Binder design against an allene oxide cyclase barrel-like protein

The target was an allene oxide cyclase barrel-like domain-containing protein from Actinomycetes.

Target sequence: MAEDKVMKFVAKPINREVFKNGSSETNIGDRSLFTHALFRDGEEVGFDGGACTVVRIEDDGRYYILCNVSMMLPEGTIAFQTFVEEVFPPPPFYAAITGGTGEYRGISGEMHIDPASPDTHYYTLYLD

Starting binder sequence: MKARILTPDGRVIERFLFKENEGAEEVVVDAARKYLALSDLEYLYIEFLIDGKWVRKVVPKQHN

This is the structural model for those sequences.
């Protein structure tokens, strides 16, 4: 019987920087850079840092972002990537776990990200 | 042009760097309104760096 391995964190924004390449419209190459404090069982255990870039815009104005994030934790790092349409309000979405270091070497699986509020996001990692 | 969004108690929640100034205020106002729509706050400050000084405006929560 295989056991599912699950890790959970609460991510709280520390900073967010938005770079706009032009007018009020969304543009290819517009990006955000951000960091979050990471909490496990109510204790701050680390932080993450990442970037999202607008890489595709449809004729009707819908657009897609490519995001890469790395979590810095006491046991090592965990990286993840996602490609999603950016919408408001932001729905939950999944990201691919792309790798890890330290105790996380060989990590694989996916993670669920629920951007429940502007101040609080919930990460659930479903490990292989 | 640099801009930022702040909570009423002065915490900066988002910063912007625009290559072009035209339309920048509308982008920042829209972002502030989106934040307000998902929070309990009744307003946010937005600020624009003009001639070396931050110029503040208030963005109230939109009412239905």
């Amino acid at each position: 019987m295989a056991e599912d391995k699950v890790m959970k964190f609460v991510a709280k924004p520390i900073n967010r920087e938005v770079f706009k390449n032009g007018s009020s419209e969304t543009n290819i190459g517009d990006r955000s850079l951000f960091t979050h404090a990471l909490f496990r069982d109510g204790e701050e255990v680390g932080f993450d840092g990442g970037a999202c870039t607008v890489v595709r815009i449809e004729d009707d104005g819908r657009y897609y972002i490519l995001c890469n994030v790395s979590m810095m934790l006491p046991e090592g790092t965990i990286a993840f990537q996602t490609f999603v349409e950016e919408v408001f309000p932001p729905p939950p979405f999944y990201a691919a776990i792309t790798g890890g270091t330290g105790e996380y070497r060989g990590i694989s699986g996916e993670m669920h990200i629920d951007p429940a509020s502007p101040d609080t996001h919930y990460y659930t990692l479903y490990l292989d | 042009m640099k801009a930022r969004i702040l909570t009423p108690d002065g915490r900066v929640i988002e910063r912007f760097l625009f290559k072009e100034n035209e339309g920048a205020e509308e982008v920042v106002v829209d972002a502030a309104r989106k934040y307000l729509a998902l929070s309990d706050l009744e307003y946010l400050y937005i600020e624009f760096l003009i001639d070396g000084k931050w110029v503040r405006k208030v963005v109230p929560k939109q009412h239905n």

All structures and binding changes described here were predicted by computer, not measured in the lab.

Design 1. The modeled complex suggested that F18Y, versus the starting binder, greatly loosened binding. F18, on the binder's second strand, had rested against target K20. With tyrosine, the binder could not be placed reliably, so why the added hydroxyl mattered was unclear. The starting binder remained the working design.

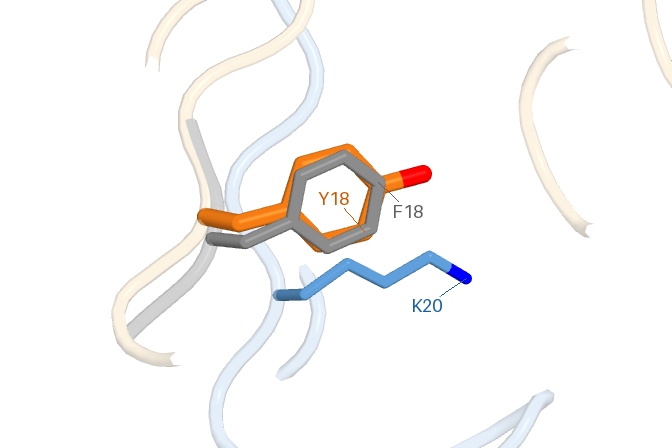
F18Y near target K20, with the old side chain in gray, the new one in orange and target residues in blue. In every panel, a dashed line is a polar contact in that particular model; the text follows the consensus of the predictions, so the two can differ.

Design 2. For V27L, the computed result was weaker binding. Valine and leucine both met target S24 from the binder's first helix, so the contacts did not explain the loss. Valine stayed.

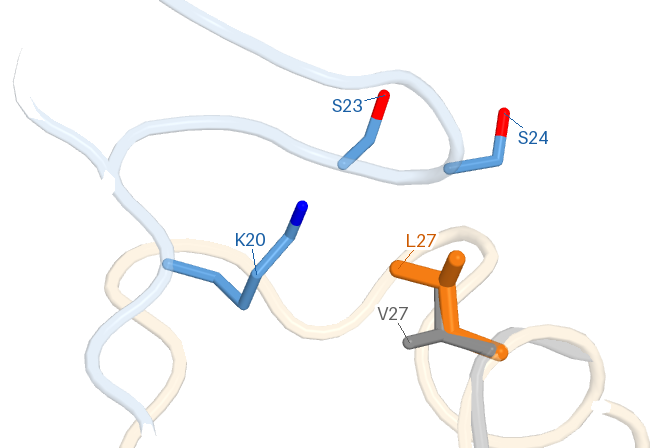
V27L with target K20, S23 and S24.

Design 3. F16L, when placed in the working design, favorably shifted predicted binding. Both residues lay against target V18 from the second strand. The smaller, branched leucine may have fitted that valine better than a flat ring did. F16L was carried forward.

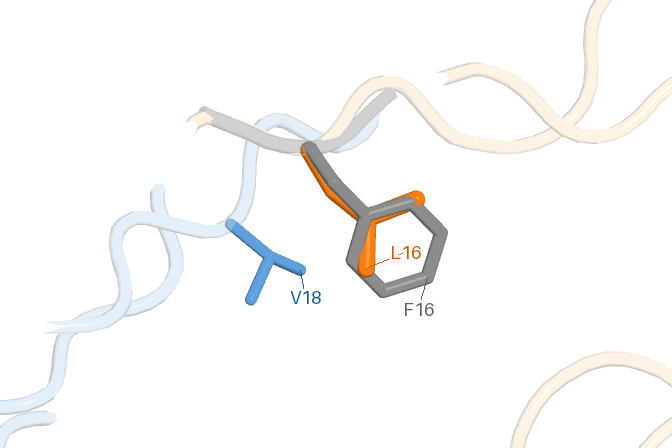
F16L beside target V18.

Design 4. The model suggested that R11Q loosened binding sharply. R11, in a binder loop, had only grazed target D119, and glutamine made no lasting contact. The salt bridge from binder R15 to target E17 also disappeared. Positive charge near this acidic part of the target may have mattered more than the slight contact implied. R11 was retained.

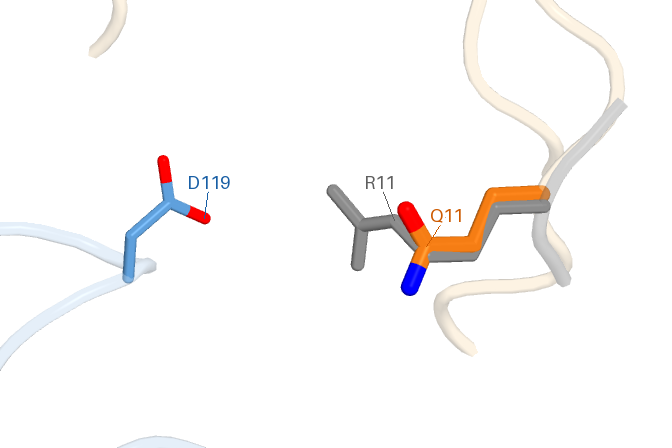
R11Q near target D119.

Design 5. Much weaker binding was computed for L16R+E22T. Binder L16 had covered target V18, while loop residue E22 had brushed target S23 and S24. No dependable arrangement of the new complex emerged. A charge facing the nonpolar valine was a plausible cause, but neither edit was tested alone. Both were dropped.

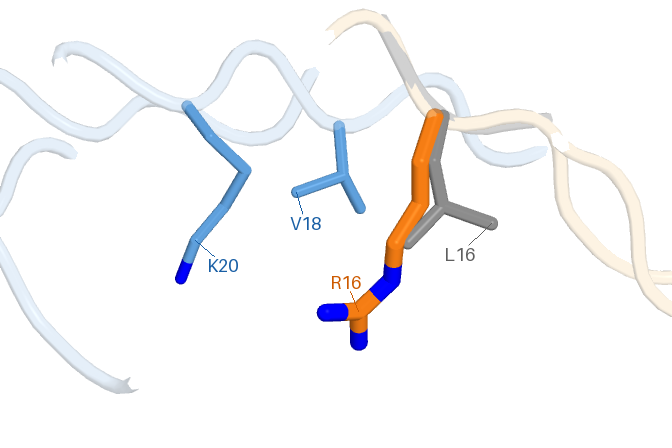
L16R with target V18 and K20.

Design 6. E14K+L16F shifted predicted binding very unfavorably. On the second strand, binder E14 had touched target V18 and formed a salt bridge with target R16. The new complex was too uncertain to read. Lysine could have repelled that arginine, and restoring phenylalanine undid the earlier gain against V18. Neither edit was kept.

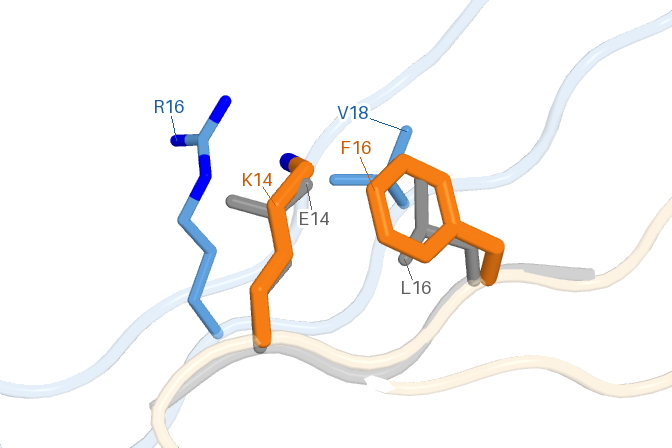
E14K+L16F laid onto the earlier design's pose, with target R16 and V18.

Design 7. The modeled complex suggested that L16I+E22R made little difference to binding. Isoleucine preserved the nonpolar contact with target V18, and arginine skimmed target S23 and S24 as glutamate had. The binder's loop apparently tolerated either charge there. The working design stood.

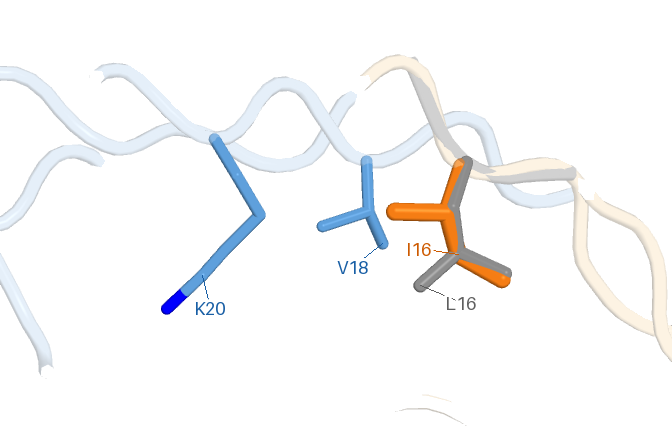
L16I with target V18 and K20.

Design 8. The calculation for E14M+A37M gave tighter binding. Binder M14 gave up the salt bridge but still lay against target R16 and V18, where a flexible nonpolar chain could suit both the arginine's stem and the valine. On the first helix, M37 settled against target F88, which alanine had scarcely reached. Either edit could have supplied the gain, and both joined the working design.

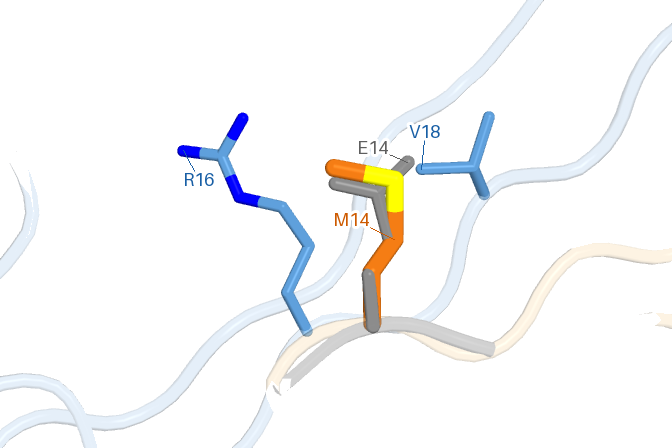
E14M beside target R16 and V18.

Design 9. Placed in the working design, V27W+K34Y moved predicted binding unfavorably. On the first helix, W27 reached target K20 and S24 more fully than valine, and Y34 met target F88 as lysine had. Binder F18 gained target S23, and binder K19 and E20 gained backbone hydrogen bonds to target G22. However, binder M37 and L38 both lost F88, which may have outweighed those additions. The pair was discarded.

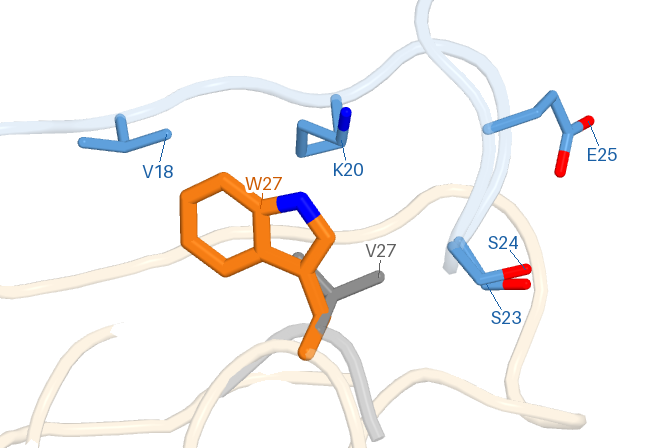
V27W with target V18, K20, S23, S24 and E25.

Design 10. According to the model, E22R+M37W did not appreciably change binding. Binder position 22 remained at the fringe of target S23, while W37 extended the helix's contact from target F88 to P89. Binder E20 also reached S23, and binder Y35 regained a hydrogen bond to target D119. These extra contacts brought no evident benefit, and neither edit was adopted.

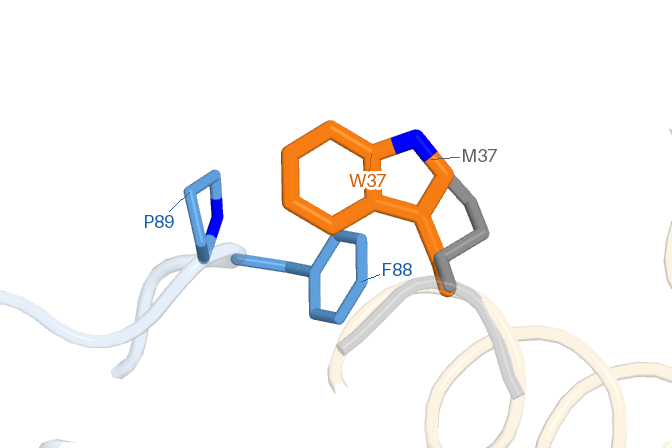
M37W against target F88 and P89.

Design 11. Computed binding was essentially unaltered by V58I. On the binder's fourth strand, neither residue engaged the target consistently, which fitted the neutral result. Valine stayed.

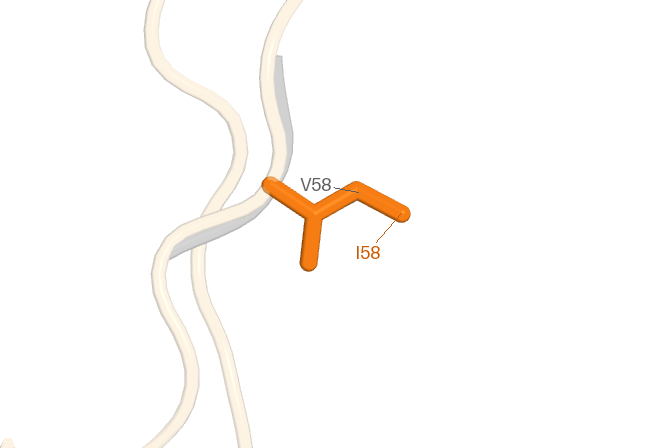
V58I, with no target residue close enough to draw.

Design 12. R15K+L16M left predicted binding about where it was. Binder K15 kept the backbone hydrogen bonds to target R16 and V18 and still touched target E17, but lost the salt bridge. Methionine covered V18, and binder Y35 again bonded to target D119. The bridge therefore seemed dispensable in this combination. The working design was unchanged.

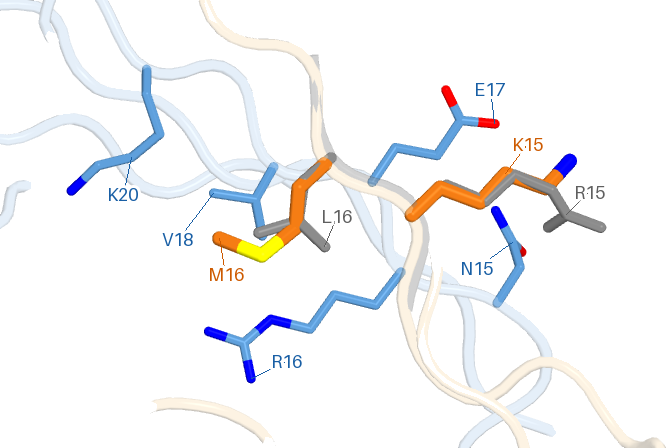
R15K+L16M with target N15, R16, E17, V18 and K20.

Design 13. The modeled complex suggested that L17Y+V27Y tightened binding. On the second strand, Y17 kept leucine's contact with target F19 and its backbone bonds to target V18 and K20, while adding contact and a hydrogen bond with target E17. Tyrosine's ring and hydroxyl plausibly suited these aromatic and acidic neighbors. On the helix, Y27 leaned on target K20 and S24, which valine had only grazed. Binder F18 reached target S23, and binder K19 and E20 formed backbone bonds with target G22, this time without the helix losing target F88. Both edits were kept, their shares of the gain unresolved.

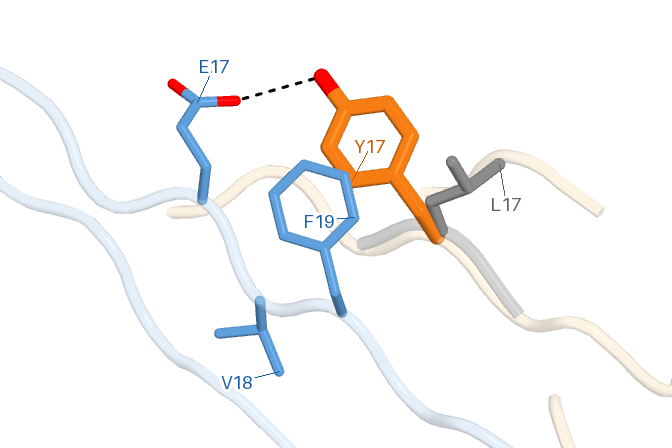
L17Y with target E17, V18 and F19.

Design 14. For L16F+Y17R, binding was computed to be weaker. Binder F16 still met target V18. Binder R17 held its backbone bonds and contact with target F19, and formed a salt bridge to target E17. Binder R15 lost its own bridge to that glutamate, however, and the backbone bonds to target G22 vanished. The arginines may have competed, though phenylalanine had already fared worse than leucine at position 16. Both edits were dropped.

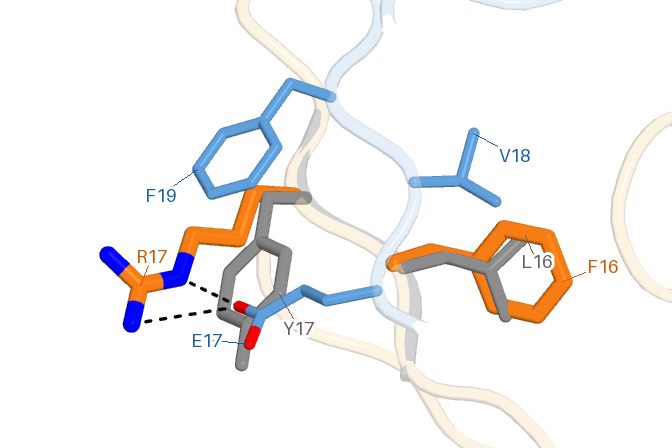
Y17R+L16F with target E17, V18 and F19.

Design 15. K19D, when placed in the working design, left predicted binding roughly level. This loop residue kept its backbone bond to target K20 and still touched target N21, though without a hydrogen bond. Binder positions 19 and 20 lost their backbone bonds to target G22, but the aspartate side chain bonded to that glycine's backbone, perhaps compensating. Lysine stayed.

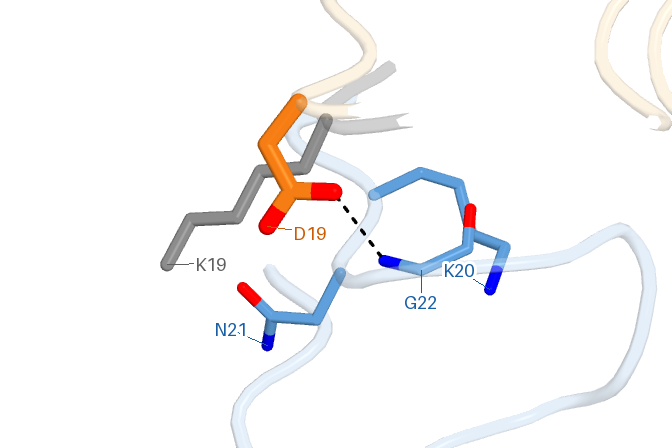
K19D with target K20, N21 and G22.

Design 16. The model suggested that G23S+L38A loosened binding severely. On the first helix, L38 had spanned target F88, P89 and P118, whereas alanine reached only P118. The binder's new loop serine, like glycine, hardly met target S23 and S24, but the neighboring hydrogen bonds to target N21 and G22 were lost. Reduced nonpolar cover, a less accommodating loop, or both could have been responsible. Neither edit was retained.

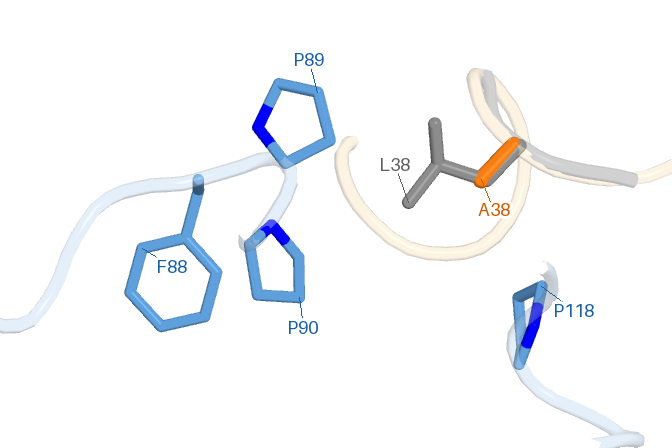
L38A with target F88, P89, P90 and P118.

Design 17. Y27Q gave nearly unaltered computed binding. Tyrosine had rested on target K20 and S24. Glutamine touched target K20 and E25 and hydrogen-bonded to K20 and the backbone of target G22 and S24. Binder E22 gained target S23 as binder F18 lost it, the binder's backbone bonds to G22 disappeared, and binder D30 came near the like-charged E25. Gains and losses apparently balanced, and tyrosine stayed.

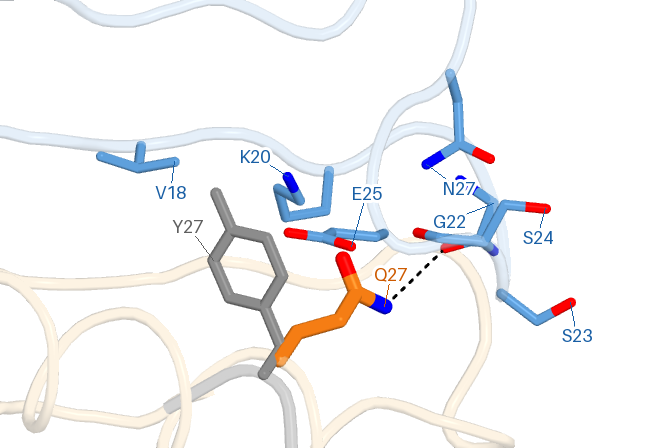
Y27Q with target V18, K20, G22, S23, S24, E25 and N27.

The best overall was design 13, carrying E14M+F16L+L17Y+V27Y+A37M. Its interface was modeled with confidence, and its predicted binding was far stronger than the starting binder's.

Final binder sequence: MKARILTPDGRVIMRLYFKENEGAEEYVVDAARKYLMLSDLEYLYIEFLIDGKWVRKVVPKQHN

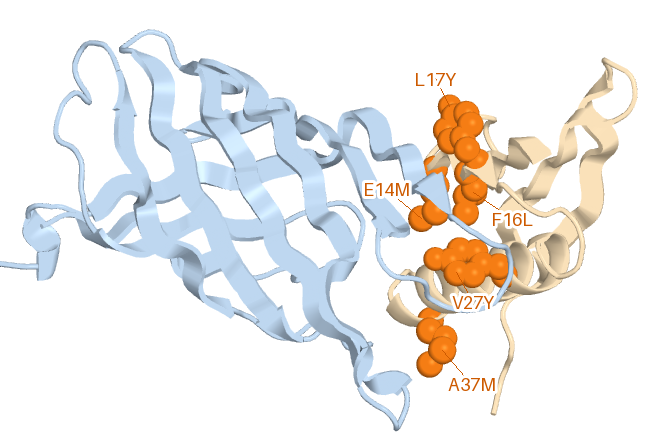
The whole final complex, with the target in pale blue, the binder in pale orange and side chains that differ from the start as orange spheres.

The predictions favored a binder whose positions 15, 17, 19 and 20 paired backbone to backbone with the target between R16 and G22. Along that stretch, they favored a medium-sized nonpolar side chain at binder position 16 against target V18, phenylalanine at 18 against target K20 and, within paired edits, methionine at 14 and tyrosine at 17. Arginine was preferred at binder position 11, despite its slight contact.

The binder's first helix supplied the other main surface. There the predictions favored M37 and L38, alongside K34 and Y35, covering the nonpolar patch of target F88, P89 and P118. Tyrosine or glutamine served at binder position 27, near target K20.

In the binder, the predictions argued against tyrosine at 18, leucine at 27, glutamine at 11 and phenylalanine at 16. Less certainly, because these came in pairs, they disfavored positive charge at 14, 16 or 17, serine at 23, alanine at 38 and W27 together with Y34. Added contacts did not ensure better predicted binding, and both designs that lost the contact between binder position 38 and target F88 fared worse.